# Designing a nanobody against ribosomal protein eS24

The target is eS24, a protein of the small ribosomal subunit from Ignicoccus.

Target sequence: MSEFEVQVVNKRWNPLAEREELDLVLVHVAKPTPSRCEVEEKVAQMLGVDKKLVVVTKLLSEYGIGRTRARAHVYKNYERLQKLEPEKVKKLHEQCSQAQEAQAQ

Starting nanobody: QVQLVESGGGVVQPGRSLRLSCAASGSTSGINTMGWYRQAPGKQRELVASITTKRPKTNYADSVKGRFTISRDNSKNTMYLQMNSLKPEDTAVYYCYATDKRPGPGGIETFTVYWGQGTQVTVSS

Structure prediction before any mutation:
Amino acid sequence: MSEFEVQVVNKRWNPLAEREELDLVLVHVAKPTPSRCEVEEKVAQMLGVDKKLVVVTKLLSEYGIGRTRARAHVYKNYERLQKLEPEKVKKLHEQCSQAQEAQAQ
Amino acid sequence: QVQLVESGGGVVQPGRSLRLSCAASGSTSGINTMGWYRQAPGKQRELVASITTKRPKTNYADSVKGRFTISRDNSKNTMYLQMNSLKPEDTAVYYCYATDKRPGPGGIETFTVYWGQGTQVTVSS
Repeated sequence: MSEFEVQVVNKRWNPLAEREELDLVLVHVAKPTPSRCEVEEKVAQMLGVDKKLVVVTKLLSEYGIGRTRARAHVYKNYERLQKLEPEKVKKLHEQCSQAQEAQAQ
Repeated sequence: QVQLVESGGGVVQPGRSLRLSCAASGSTSGINTMGWYRQAPGKQRELVASITTKRPKTNYADSVKGRFTISRDNSKNTMYLQMNSLKPEDTAVYYCYATDKRPGPGGIETFTVYWGQGTQVTVSS
């Protein structure tokens, strides 16, 4: 399991998209930058939601201080995610689930 | 600091039930989500179920929906997982987790995840 703390800097509900939009700082002193998949899972743990509903849209390391800025969208349902997120973002998000689905079989 | 202790694991036949418990102790006032992950040999740890504390909302993995029920006794800081109609593929070490929300510098909220040590569930004939 990845070892990093999550600070929620800003949180807002987007009623048109039916999603929560989060601005995050990830604190990982002396550790590598968390992967997009690790951040999606950690946010899902924090909120008690299915990780399929959590999409990290930006992940930007702050050079030399063990901190990373991130942006995440948390959807109410998967159909909204599929309709609203850019195709590039959806492909990266789906890659996080592929190993999990193979193991569930 | 939060300490989590699981109990209730064991060996059972397919189709039987088990009830797991997870007791939280220490500085528990900041706990906002509790849940269960499981890990079978050679597999990644996966979410089984979770429950939030304020406006209780449950979340279940598709593989356990309709068979498992998560609940929480707020007065005891204890979470339960009722596992019915157990199958061999449910065999795993089950880990309790809790997320703790604490105020940070400038009013920013910091989230930390705590884990229990795990309890073995084995489903075999």

The site combines a target strand (E5 to K11), a helix (E41 to L47) and the following loop (G48 to D50). The nanobody's CDR3 pairs with the strand, CDR1 and framework residue Y37 meet the helix, and CDR2 meets the loop.

All structures and binding changes here are computational predictions rather than observations. Numbering is sequential along each chain, and residues belong to the nanobody unless marked as the target's. Each design modifies the current lead, initially the starting nanobody.

## 1. N32D and T110S

This pair is predicted to destabilize the complex. S110 gains a hydrogen bond to target E5 but loses threonine's contact with target Q7. In CDR1, both D32 and its neighbour T33 lose hydrogen bonds to the target's M46 backbone, perhaps because aspartate lacks asparagine's donor group.

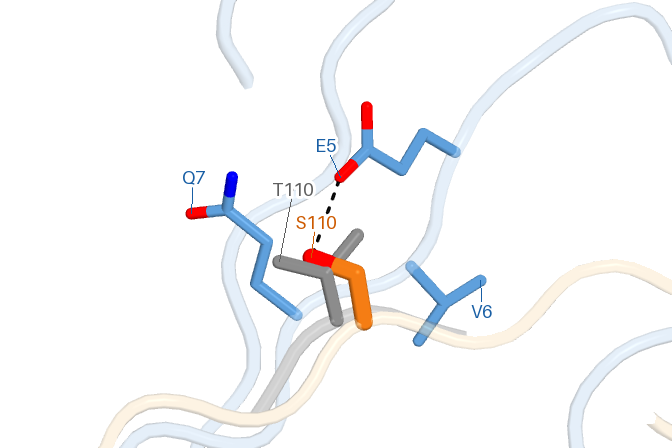
T110S beside target E5, V6 and Q7, with the old side chain gray, the new one orange and target residues blue. Dashes in these pictures mark polar contacts in a single prediction; the text follows the consensus of the predictions, so the two can differ.

## 2. S50L and T99E

The predicted effect is strongly negative, and no reliable binding mode emerges. In the current lead, S50 hydrogen-bonds to the target's G48 backbone and T99 rests on target M46. Leucine may crowd the loop, while glutamate may bury a charge against methionine.

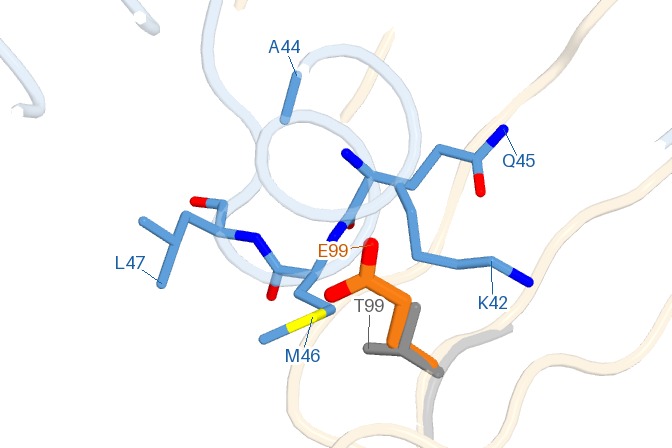
T99E overlaid on the earlier pose, near target Q45, M46 and L47.

## 3. T110S and F111Y

Affinity is expected to stay about the same, so neither replacement is kept. Like phenylalanine, Y111 pairs with the target's V6 backbone and lies against target V8 and M46, suggesting that either ring fits. S110 again trades contact with target Q7 for a hydrogen bond to target E5.

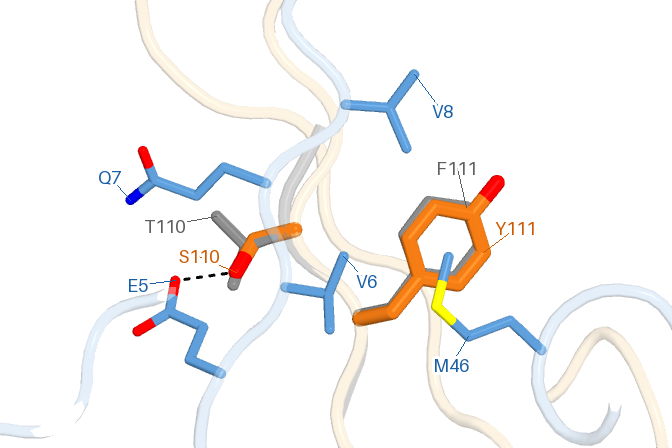
T110S and F111Y with target E5 to V8 and M46.

## 4. Y97L and E109T

The predicted effect is roughly neutral, and the current lead stands. L97 still touches target Q45, and T109 preserves the backbone pairing with target V8, which needs no particular side chain. The CDR1 bonds to target M46 and the Y37 bond to target Q45 disappear, so they may be dispensable.

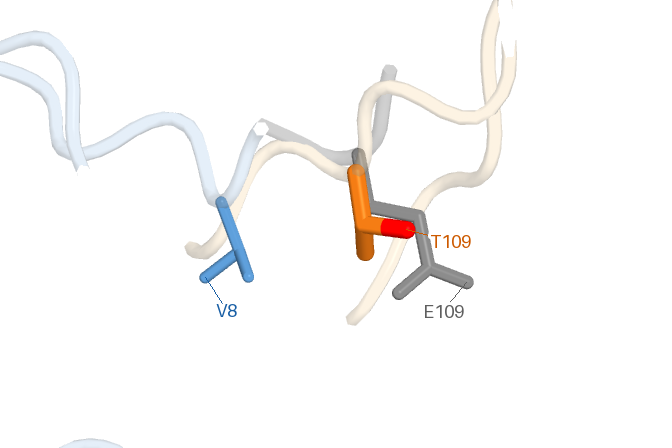
E109T beside target V8.

## 5. E109Y and T110E

These replacements are expected to reduce affinity sharply. The original residues lie along the target strand at V8, E5 and Q7, but the variant cannot be placed with confidence. Repulsion between E110 and target E5 is one possible cause; the bulky tyrosine is another.

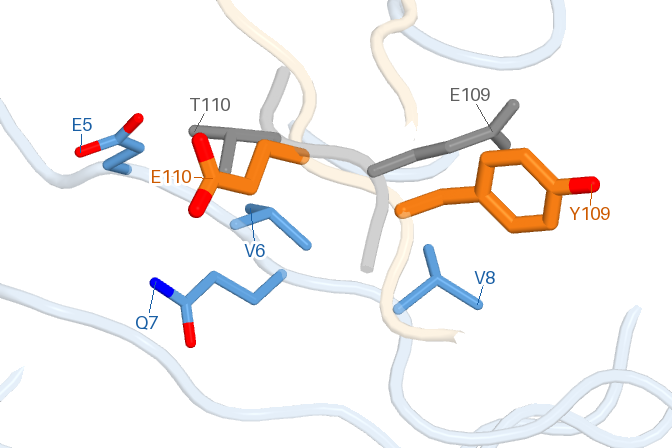
E109Y and T110E with target E5 to V8.

## 6. E109N and F111D

This design is predicted to destabilize the complex severely, leaving its geometry uncertain. Both positions originally pair with the target strand. F111 also covers target V8 and M46, a hydrophobic patch that probably suits a small, charged aspartate poorly.

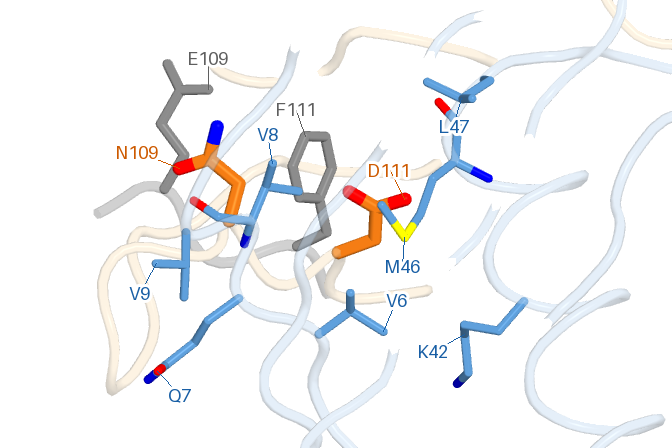
E109N and F111D overlaid on the earlier pose, near target V6, V8 and M46.

## 7. N59Y and T99N

A large negative effect is predicted. Position 59 exchanges contact with target V49 for a hydrogen bond to target D50, and N99 adds one to the target's M46 backbone. Meanwhile CDR1 loses its bonds to that backbone, and Y37 its bond to target Q45. New hydrogen bonds may not repay the cost of taking polar groups out of water.

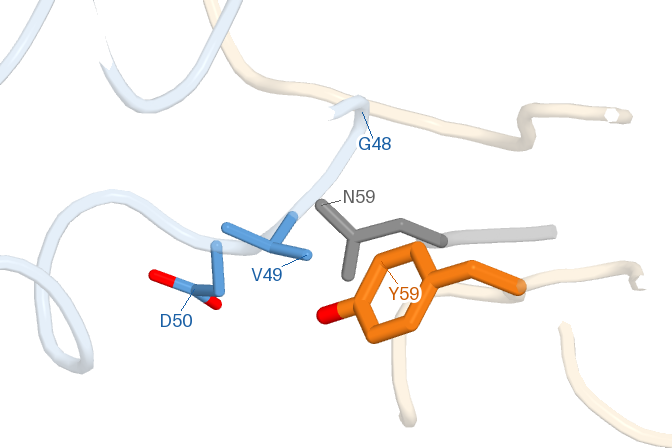
N59Y beside target G48, V49 and D50.

## 8. Y97F and F111S

The pair is expected to reduce affinity greatly, and no dependable pose results. Position 97, formerly against target Q45, loses only a hydroxyl. Position 111 loses the entire ring that covers target V8 and M46, making it the likelier cause.

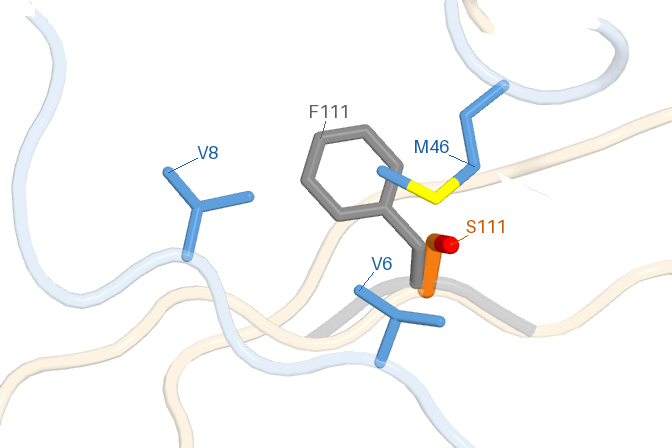
F111S overlaid on the earlier pose, with target V6, V8 and M46.

## 9. Y97H and I108Y

The predicted effect is negative. H97 hydrogen-bonds to the backbone of target Q45 instead of packing against that residue, and position 108 shifts from target Q7 to V9. CDR1 and Y37 lose the same bonds as in the neutral design 4, so the contacts offer no clear explanation.

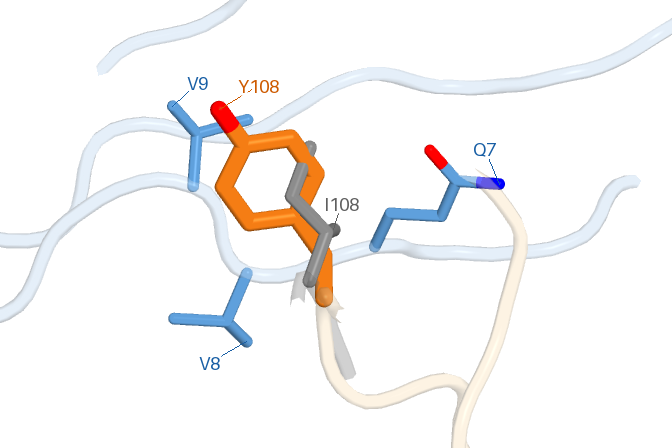
I108Y beside target Q7, V8 and V9.

## 10. K101M and F111Y

Together these are predicted to stabilize the complex, and the design becomes the current lead. Y111 retains phenylalanine's contacts with target V6, V8 and M46, while position 101 has no lasting target contact before or after. E109 gains a salt bridge to target K11. Removing K101's positive charge might free that glutamate, but neither replacement is tested alone.

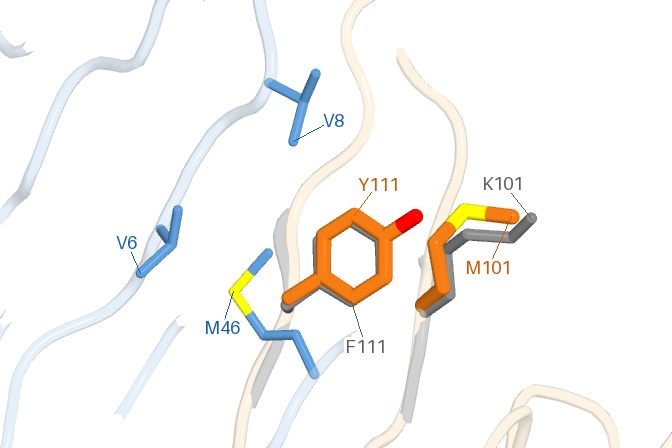
K101M and F111Y, with target V6, V8 and M46.

## 11. K57E and T99V

Predicted stability is essentially unchanged, and the pair is not adopted. K57E removes a positive charge near target K76. V99 stays against target M46 but cannot make the hydrogen bond that T99 now offers the target's Q45 backbone. Elsewhere, Q44 and N59 gain hydrogen bonds while CDR1 and Y37 lose some, so the effects may cancel.

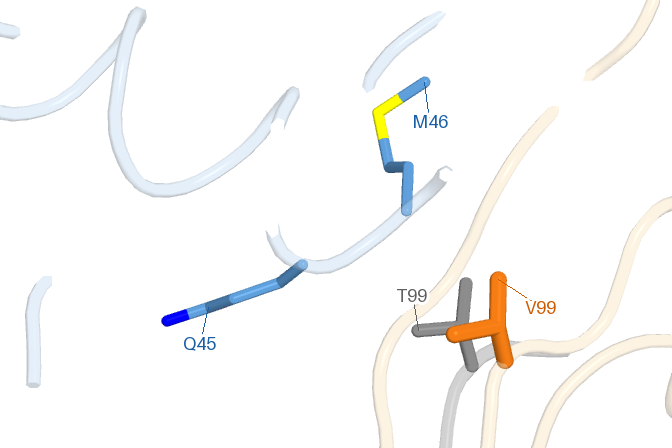
T99V beside target Q45 and M46.

## 12. T58K and V113T

This design is expected to enhance affinity, and both replacements join the current lead. V113 simply rests against target K42, whereas the similarly sized threonine hydrogen-bonds to target K42 and Q45. Its hydroxyl plausibly suits this polar face of the helix, although S50 and T99 lose their bonds to the target backbone. Neither residue at position 58 makes a persistent contact, but an indirect contribution remains possible.

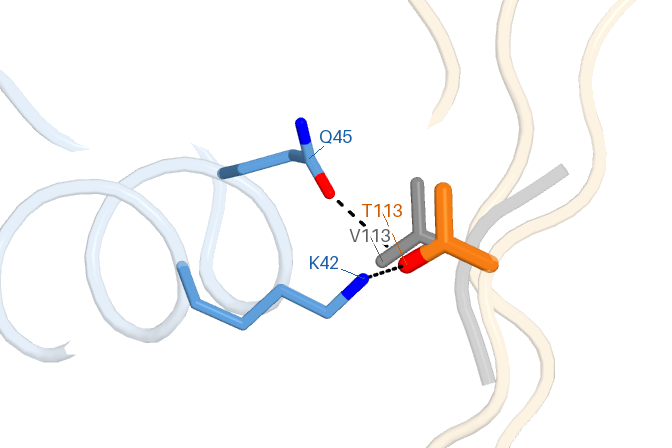
V113T beside target K42 and Q45.

## 13. T52I and T110S

These replacements are predicted to destabilize the complex. Position 52 only grazes target L47 and G48 with either side chain, and S110 swaps packing on target E5 for a hydrogen bond. Contacts of Q44, N59 and Y97 with target Q103, D50 and Q45, respectively, are lost, which may reflect a shifted fit.

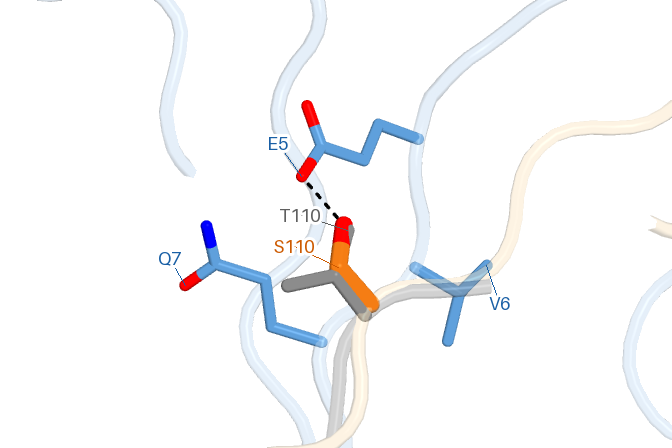
T110S beside target E5, V6 and Q7.

## 14. D100T and T110S

Little change in affinity is expected, and the current lead stays. Position 100 has no stable target contact in either form, and S110 again hydrogen-bonds to target E5. Q44 gains a bond to target Q100, possibly offsetting the one T113 loses to target K42.

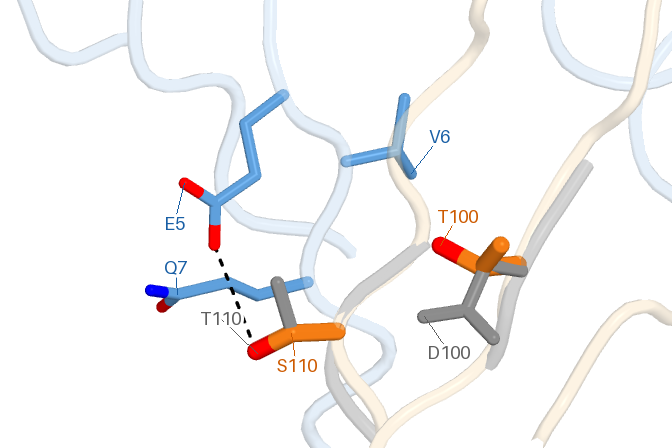
D100T and T110S, with target E5, V6 and Q7.

## 15. S50Y and Y111F

The predicted effect is strongly negative. F111 keeps tyrosine's contacts with target V6, V8, M46 and L47. Where S50 merely brushes target G48, Y50 presses on target G48 and V49 and bonds to the latter's backbone. Y97 loses its bond to target Q45. Since either ring at 111 serves in design 3, bulk at 50 is the more plausible problem.

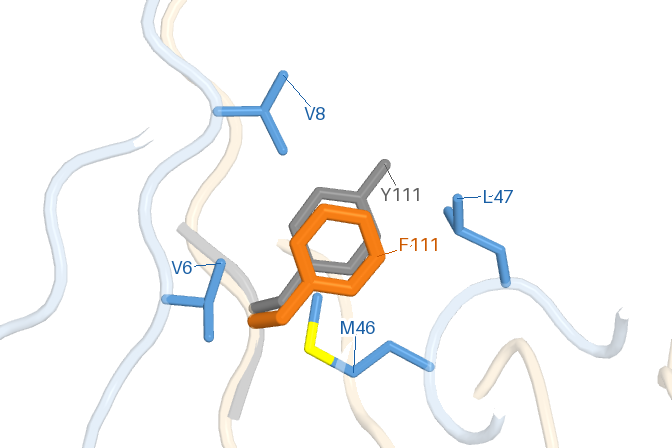
Y111F among target V6, V8, M46 and L47.

## 16. S50Q and T112K

This pair is expected to reduce affinity. Both positions gain contact: Q50 hydrogen-bonds to the target backbone at G48 and V49, and K112 leans on target E5. However, Y97 and T113 lose their hydrogen bonds to the helix, suggesting that the longer side chains disturb the fit there.

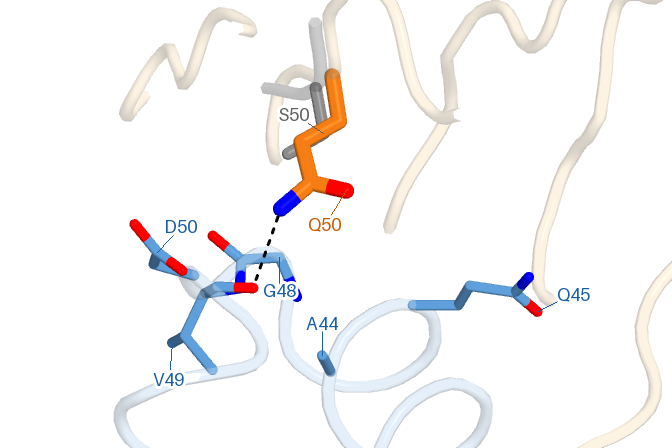
S50Q near target Q45, G48, V49 and D50.

## 17. T110I and Y111L

The design is predicted to destabilize the complex substantially. I110 still touches target E5. L111 keeps the backbone pairing and packs against target V6 and M46, but no longer reaches target V8 or L47, and T113 loses its helix bonds. Leucine may be unable to fill the space an aromatic ring occupies.

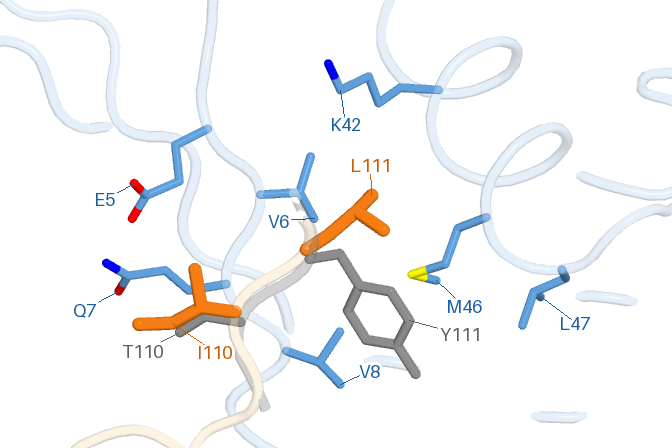
T110I and Y111L with target E5, V6, V8, M46 and L47.

## What this target asks of a binder

The best is design 12, which carries T58K, K101M, F111Y and V113T and is predicted to form a much more stable complex than the starting nanobody.

Final sequence: QVQLVESGGGVVQPGRSLRLSCAASGSTSGINTMGWYRQAPGKQRELVASITTKRPKKNYADSVKGRFTISRDNSKNTMYLQMNSLKPEDTAVYYCYATDMRPGPGGIETYTTYWGQGTQVTVSS

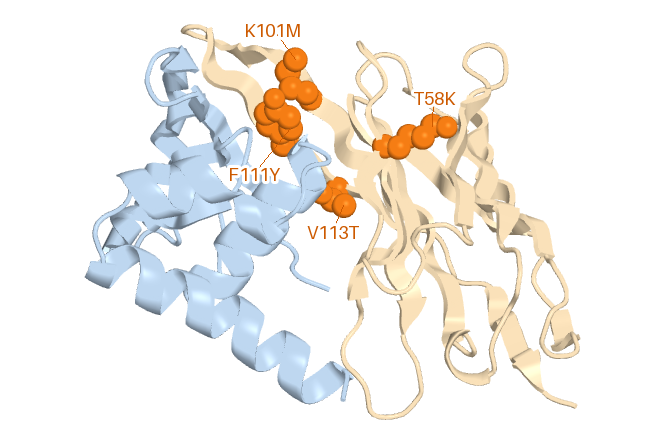
The final complex, with the target pale blue, the nanobody pale orange and the replaced side chains as orange spheres.

The predictions favor a CDR3 whose backbone pairs with the target strand at positions 109 and 111, with an aromatic ring at 111 over target V8, M46 and L47. Around that core, they favor threonine at 113 for target K42 and Q45, while glutamate at 109 can reach target K11. Threonine or valine fits at 99 against target M46, and Y37, Y97 and CDR1 complete the contacts with the helix.

They argue against enlarging S50, removing the ring at 111, placing glutamate or asparagine at 99, or putting an acid at 110 beside target E5. Extra hydrogen bonds alone do not ensure higher predicted affinity. Because every design changes two residues, these preferences remain inferences, and the roles of K58 and M101 are unresolved.